Editing a helical minibinder against an Aha1-like domain

The target was the Activator of Hsp90 ATPase homologue 1/2-like C-terminal domain-containing protein, and the starting design was a 65-residue minibinder with two helices.

Target sequence: MANPSNNKRIDSASRVIMASPQTIYQSFINPEALVSWLPPKGMAGHIDMFDPREGGAYRVTLTYEMNHSNSGKTSENTDVAQGKFLELVPDKRIVQSVTFDSEDPEFSGEMTQKWFLETISEGTKVTIVCENVPEGIRKEDHDAGLMSTLENLAIFTE

Starting design: QSSSFFSVAFLFNIFFLLMIFIYSRAARKMEKNGGKEEAEEFRESMREEIADVMRSFAERLRKRR

Modelled complex:
Amino acid sequence: MANPSNNKRIDSASRVIMASPQTIYQSFINPEALVSWLPPKGMAGHIDMFDPREGGAYRVTLTYEMNHSNSGKTSENTDVAQGKFLELVPDKRIVQSVTFDSEDPEFSGEMTQKWFLETISEGTKVTIVCENVPEGIRKEDHDAGLMSTLENLAIFTE
Amino acid sequence: QSSSFFSVAFLFNIFFLLMIFIYSRAARKMEKNGGKEEAEEFRESMREEIADVMRSFAERLRKRR
Repeated sequence: MANPSNNKRIDSASRVIMASPQTIYQSFINPEALVSWLPPKGMAGHIDMFDPREGGAYRVTLTYEMNHSNSGKTSENTDVAQGKFLELVPDKRIVQSVTFDSEDPEFSGEMTQKWFLETISEGTKVTIVCENVPEGIRKEDHDAGLMSTLENLAIFTE
Repeated sequence: QSSSFFSVAFLFNIFFLLMIFIYSRAARKMEKNGGKEEAEEFRESMREEIADVMRSFAERLRKRR
């Protein structure tokens, strides 16, 4: 069971986007403060840190209510995604780490997310490769989200 | 481009990953408590909620353009 192919889960998606790699790359480095309307109903998002340079850190939180089965009252919960920008190659590649603050082994560890931008005749082929994806995240759920992320990137940059 | 704004694509991606983490953790708890069918129904509902958020985000991007 413990062999190289089982030690590192890789999820990936790709899409051709009809925009220049410069335009796509800048959407990663020059963010807009849109976090206030991204969260689903009942959640509030915060950007605690965002330093988009090699070695820079980022930290995003979601605050939400959770109904406890035994209390009859909701509790406010906060969860974190954080990491570092590991490699930033203008117009070609973005690599960052991602961790979720969790005590559960199924969600622990450091995931790496890599974005590759390749110029082709129809536009830019954007590929997302996620390495060391926590085992607690079902592949089908993650893959669907990766494709939706690429679709939204295309809408934003085209 | 504006240097003071956060990346929309990066923020959406990180926000999505955080949502997936939160919902996956809840689904795994249901499975461990013997509610495998309940967990699967929850995962389907989660995907619909995320799709709704993504459509709302795409609509807002279209209006900005």

The first helix lay along the target's strands, with binder F10, I14, L17 and L18 against a largely hydrophobic surface that included target Y58, V60, L62, V98 and F100. Further along, binder R25 and R28 formed salt bridges with target D79 and E106. The second helix reached target D141, P40 and F156, while the N-terminal loop sat by target P31.

All structures and binding effects described here were computed, and only experiments could confirm them. Each trial was compared with the parent sequence, meaning the best design up to that point.

Trial 1. M54E+R65E placed acidic residues in the second helix and at the C-terminus. Binder M54 had only grazed target S148 and N152, while R65 had hydrogen bonded to the backbone of target I155 and E158. The pair performed on a par with the parent sequence in silico and was not kept. E54 gained a hydrogen bond to target S148 but sat near the like charge of target E151, and E65 found no steady partner. The gains and losses may have cancelled.

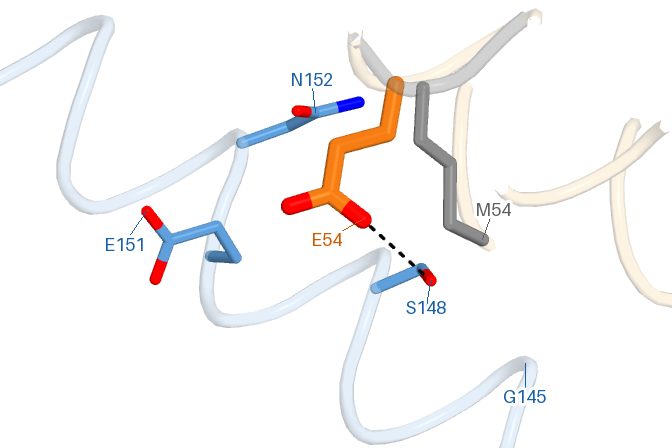
M54E beside target S148, E151 and N152, with the old side chain in gray, the new one in orange and target residues in blue. Dashes in these pictures mark polar contacts in a single prediction; the description keeps to bonds found in a majority of the models.

Trial 2. F16R changed a first-helix phenylalanine that had rested against target G145. It outperformed the parent sequence in silico and was carried forward. R16 stayed against G145, hydrogen bonded to its backbone and to target T149, and also touched target S148. This stretch of target helix offers hydroxyls and an accessible backbone, so a side chain able to donate hydrogen bonds probably suited it better than an aromatic ring.

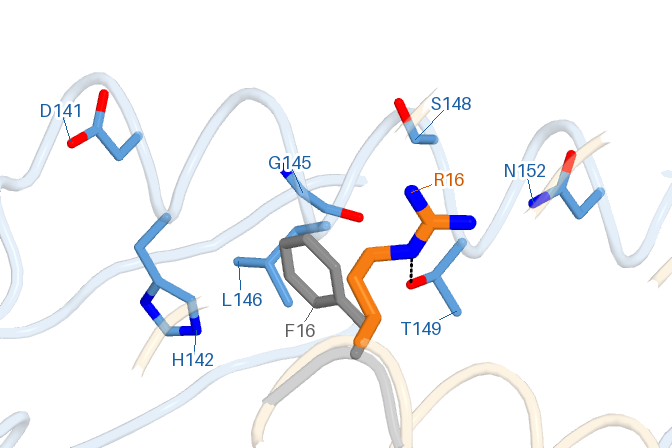
F16R with target G145, S148 and T149.

Trial 3. S3F+R60K combined edits near opposite ends of the binder. S3, in the N-terminal loop, had no lasting target contact, and R60, in the second helix, had brushed target L38 through K41. In silico, this variant underperformed the parent sequence and was dropped. Neither new side chain engaged the target steadily. Elsewhere, binder S7 lost its hydrogen bond to the backbone of target N30, and binder V8 lost contact with target S27, suggesting a disturbance near the N-terminus.

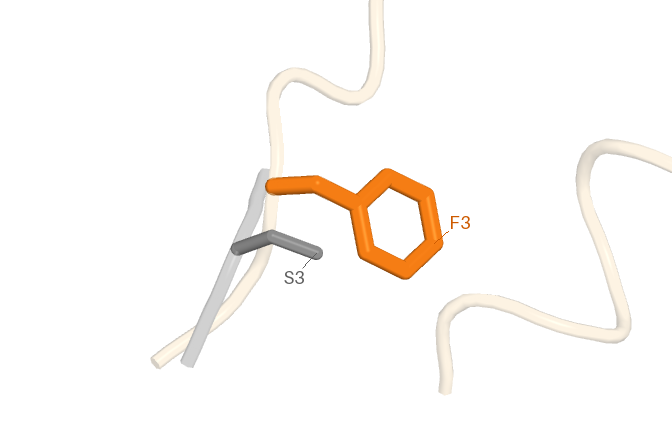
The S3F site, with no target residue near enough to be drawn.

Trial 4. S3F was then made alone, again replacing a serine with no regular partner. It underperformed in silico, so the parent sequence stood. F3 reached target P31 this time, but binder V8 and F12 lost their contacts with target S27 and F156, respectively. A bulky ring here may have unsettled the start of the first helix. This edit could therefore have accounted for the previous result without any help from R60K.

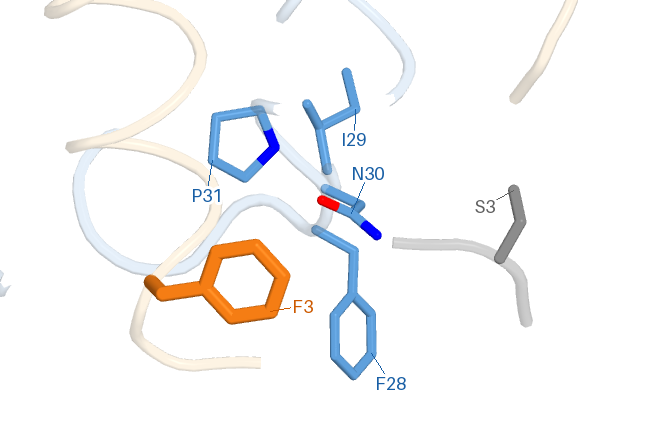
S3F near target F28, N30 and P31, with the old binder laid onto the new pose.

Trial 5. S7Y+L18F introduced aromatic rings in the N-terminal loop and the first helix. Binder S7 had hydrogen bonded to the backbone of target S27 and N30 and touched P31, while L18 had lain against target V60, L62, D79, V80 and A81. The combination underperformed the parent sequence in silico and was set aside. Y7 spread across target P31 to A33, I47 and F50 but lacked the bond to S27, and F18 added target F100. Meanwhile, binder L11 and I14 came away from target I47 and Y58. The larger rings may have displaced their neighbours, though neither edit could be blamed alone.

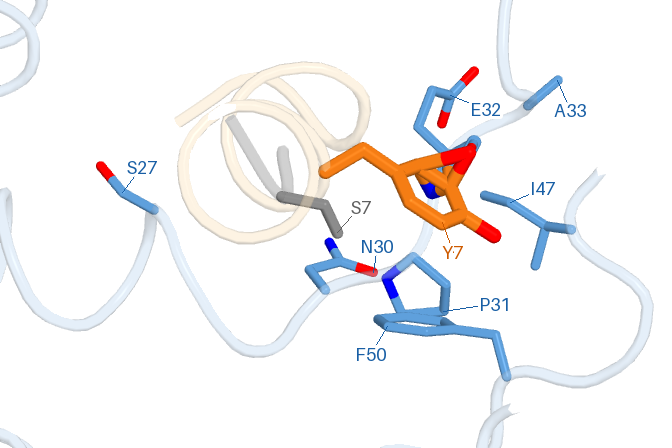
S7Y among target S27, N30, P31, E32, I47 and F50.

Trial 6. R28K exchanged one basic residue for another in the first helix, where the arginine had paired with target E106 and leaned on F107. The result matched the parent sequence in silico and was not adopted. K28 kept the salt bridge to E106 and added one to target D104, but left F107. Either positive side chain seemed adequate for this acidic loop.

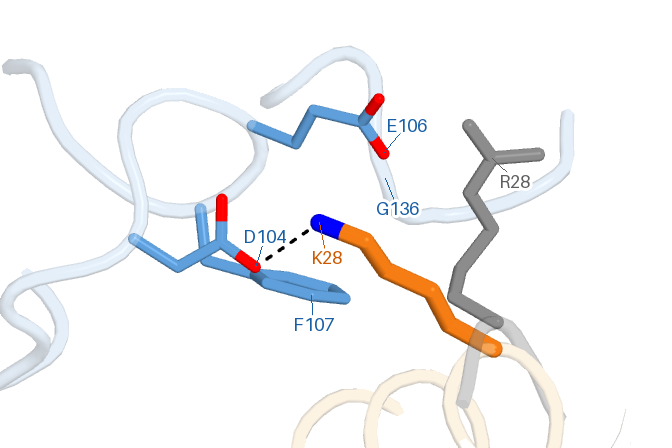
R28K with target D104, E106 and F107.

Trial 7. F21L+F57W shrank a first-helix side chain and enlarged one in the second helix. Binder F21 had contacted target D79, F100, S102 and F107, and F57 had rested on target L38. Together the edits underperformed in silico and were discarded. L21 retained its predecessor's partners except S102, and W57 added a hydrogen bond to the backbone of L38. However, binder F12 lost target L153 and F156, and binder L17 lost target V98. Looser hydrophobic packing was a plausible cost, with neither edit isolated as its cause.

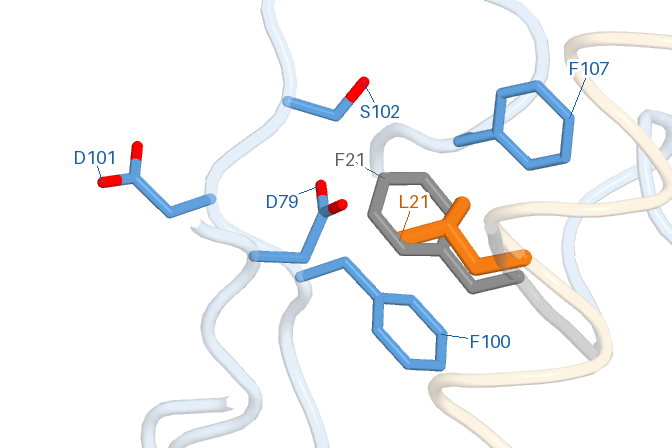
F21L with target D79, F100, S102 and F107.

Trial 8. A58R+R62H altered the far end of the second helix, where binder A58 had touched target N152 and R62 had lain along target I155 and F156. The parent sequence was retained, as the variant underperformed it in silico. R58 hydrogen bonded to N152 and reached I155, but H62 made no stable contact, and the contacts around binder S7 shifted. Histidine may have been too short to cover the hydrophobic surface that the arginine's long stem had reached.

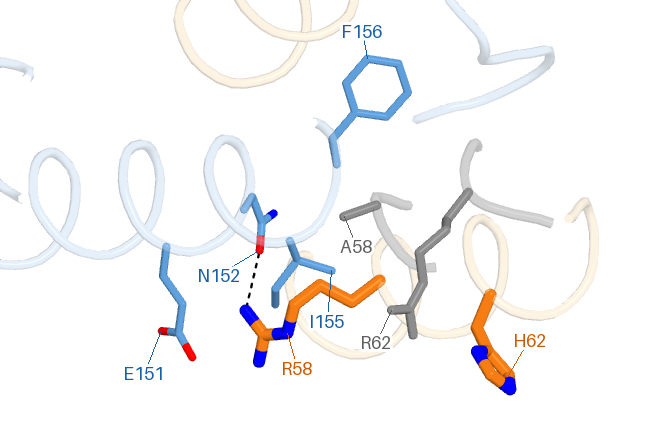
A58R+R62H beside target E151, N152, I155 and F156.

Trial 9. F6I replaced an N-terminal loop residue that had lain against target N30 and E32. It came out level with the parent sequence in silico and was not carried forward. I6 only skimmed target N30 through A33, which suggested that the ring's contacts had contributed little in this setting.

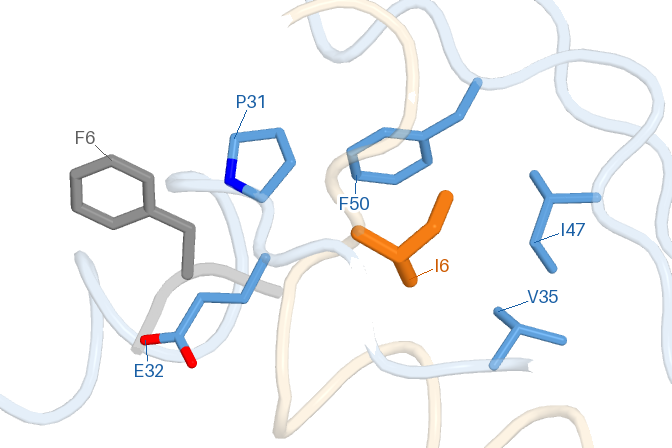
F6I near target P31, E32, I47 and F50, with the old binder laid onto the new pose.

Trial 10. E31D+S56P shortened a first-helix glutamate that had formed a salt bridge with target R138, and put proline in place of a second-helix serine with no steady target contact. This design underperformed the parent sequence in silico and was dropped. Neither D31 nor P56 held on to the target. Aspartate was probably too short to reach R138, and proline tends to disrupt helices, so either could have been responsible.

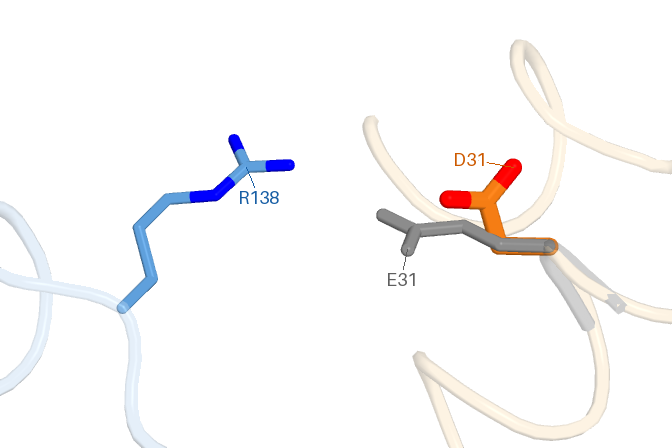
E31D and target R138.

Trial 11. S7E changed the loop serine that had bonded to the backbone of target S27 and N30. The single edit underperformed in silico, leaving the parent sequence unchanged. E7 lost those bonds and lay against target F50 and P52. The N-terminus rearranged, and binder V8, A9 and F10 lost target S27, F28 and V60, respectively. Taken with the S7Y variant, this suggested that a small residue fitted best against the target backbone here.

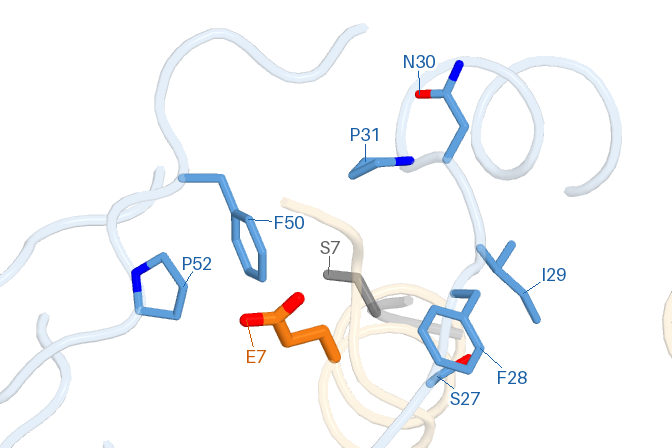
S7E with target S27, N30, P31, F50 and P52.

Trial 12. F10I+R16Q edited the first helix. Binder F10 had sat among target F28, F50, Y58, V60 and F85, while R16 had hydrogen bonded to target G145 and T149. The variant tied with the parent sequence in silico and was not kept. I10 traded Y58 and V60 for target I94 and W115, and Q16 preserved the arginine's hydrogen bonds while adding one to target S148. Hydrogen bonding seemed to matter more than charge at position 16, although opposing effects of the two edits could not be excluded.

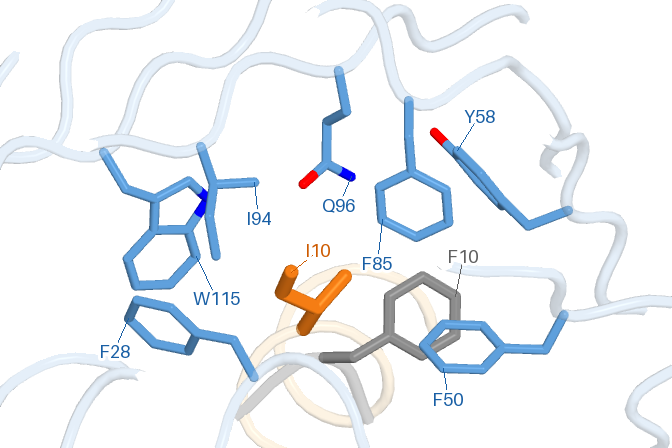
F10I among target F28, F50, Y58, F85, I94 and W115.

Trial 13. R60M removed the charge from the second-helix residue that had lightly touched target L38 through K41. It made no real difference in silico, and the parent sequence stayed. M60 settled against target W37, so the arginine's charge appeared dispensable.

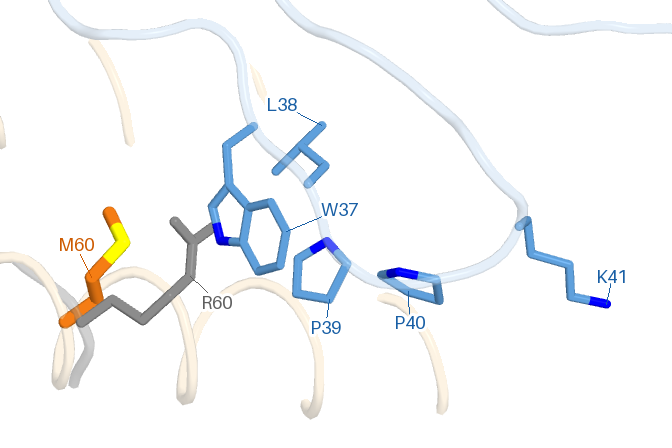
R60M beside target W37, L38, P39, P40 and K41.

Trial 14. S24I+R64W put a large hydrophobic residue in each helix. Binder S24 had sat against target F107 and I137, and R64 had made only glancing contact with target L34. The pair underperformed the parent sequence by a wide margin in silico and was discarded. The complex could not be modelled with confidence, so no new contacts were available to explain the result. Crowding at position 24 was one possibility, but the tryptophan could also have been responsible.

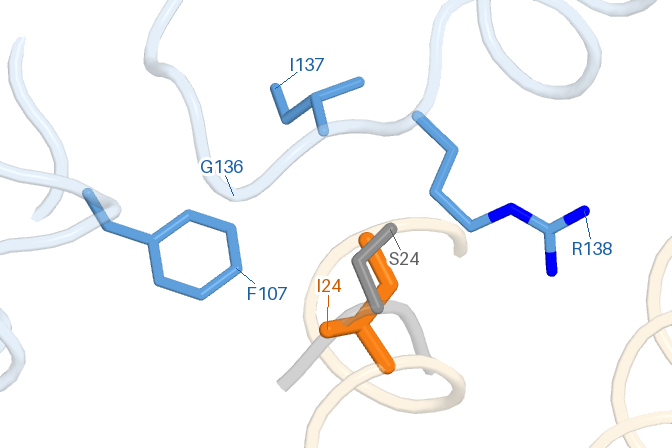
S24I with target F107, G136, I137 and R138.

Trial 15. F5A+L18Q trimmed an N-terminal ring that had touched target F156, and made a polar residue of the first-helix leucine lying against target V60, L62, D79, V80 and A81. In silico, the variant outperformed the parent sequence and replaced it, with F16R still in place. A5 just brushed target P31. Q18 kept most of the leucine's packing and hydrogen bonded to the backbone of V60 and D79, as well as to the D79 side chain. Its amide probably satisfied polar groups on these strands that neither leucine nor phenylalanine could, although F5A may have shared the credit.

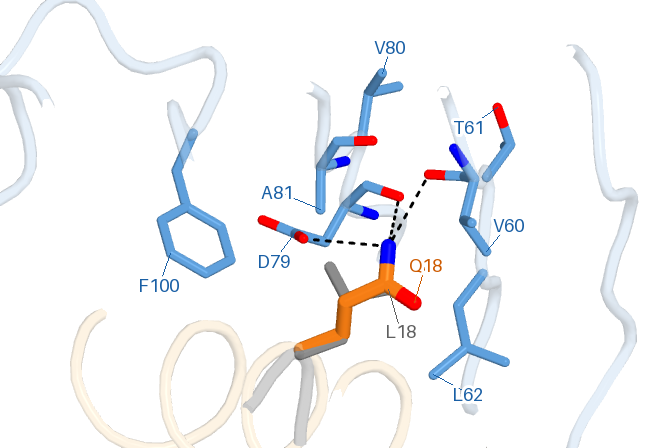
L18Q with target V60, L62, D79 and A81.

Trial 16. F6I+R16Q revisited two edits on the updated parent sequence. Here binder F6 had been in only faint contact with target N30 and E32, while R16 had rested on target G145 and hydrogen bonded to S148. The combination outperformed the parent sequence in silico and was kept. I6 formed a backbone hydrogen bond with target E32 and nestled against target I47 and F50, while Q16 retained the arginine's contacts. The new contacts pointed to position 6, perhaps freed by the neighbouring F5A. However, F6I alone had been neutral earlier, and neither edit was isolated in this background.

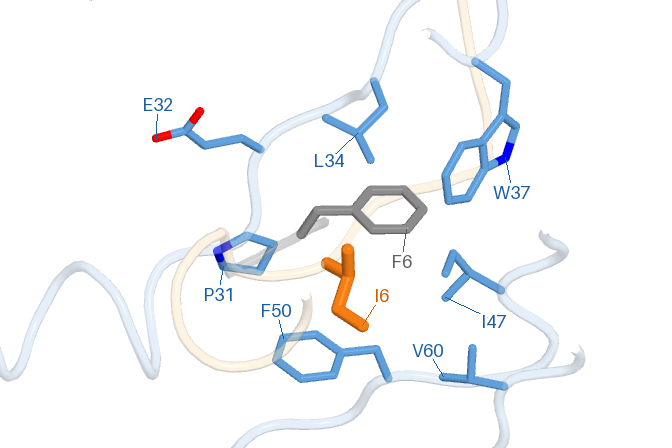
F6I with target P31, E32, I47 and F50.

The best design overall came from trial 16 and carried F5A+F6I+F16Q+L18Q relative to the start. It far outperformed the starting design in silico, and its interface was predicted with confidence.

Final design: QSSSAISVAFLFNIFQLQMIFIYSRAARKMEKNGGKEEAEEFRESMREEIADVMRSFAERLRKRR

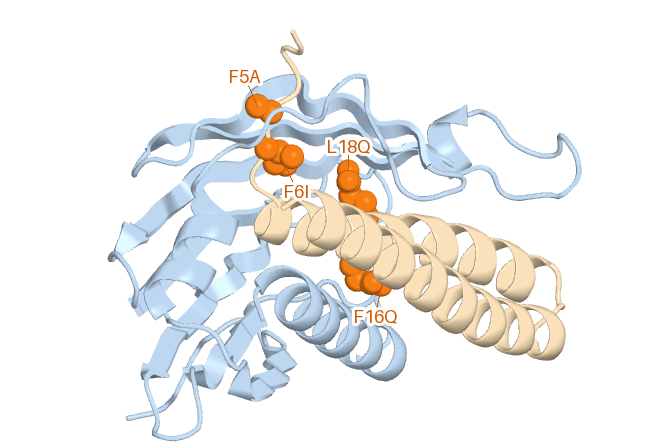
The whole final complex, with the target in pale blue, the binder in pale orange and side chains that differ from the start as orange spheres.

For this target, the predictions favored a hydrophobic first helix with polar side chains at specific sites. Binder positions 10, 12, 14, 15, 17 and 21 supplied the nonpolar packing against target residues such as F50, V60, F100 and F156, though most were never edited. Position 16 favored a hydrogen bond donor, arginine or glutamine, facing target G145 to T149. The best design also had glutamine at 18, bonding to target V60 and D79, and alanine, isoleucine and serine at 5 to 7, fitted against the target surface around P31. Basic residues at binder 25, 28, 43 and 47 met target D79, E106 and D141, while a long side chain at binder 62 reached target I155.

The predictions disfavored phenylalanine at binder position 3 and larger replacements for binder S7. They also argued against S24I+R64W most strongly, and against F21L+F57W, A58R+R62H and E31D+S56P, each judged only as a pair. A new contact at the edited site was often not enough, especially when neighbouring residues lost their own.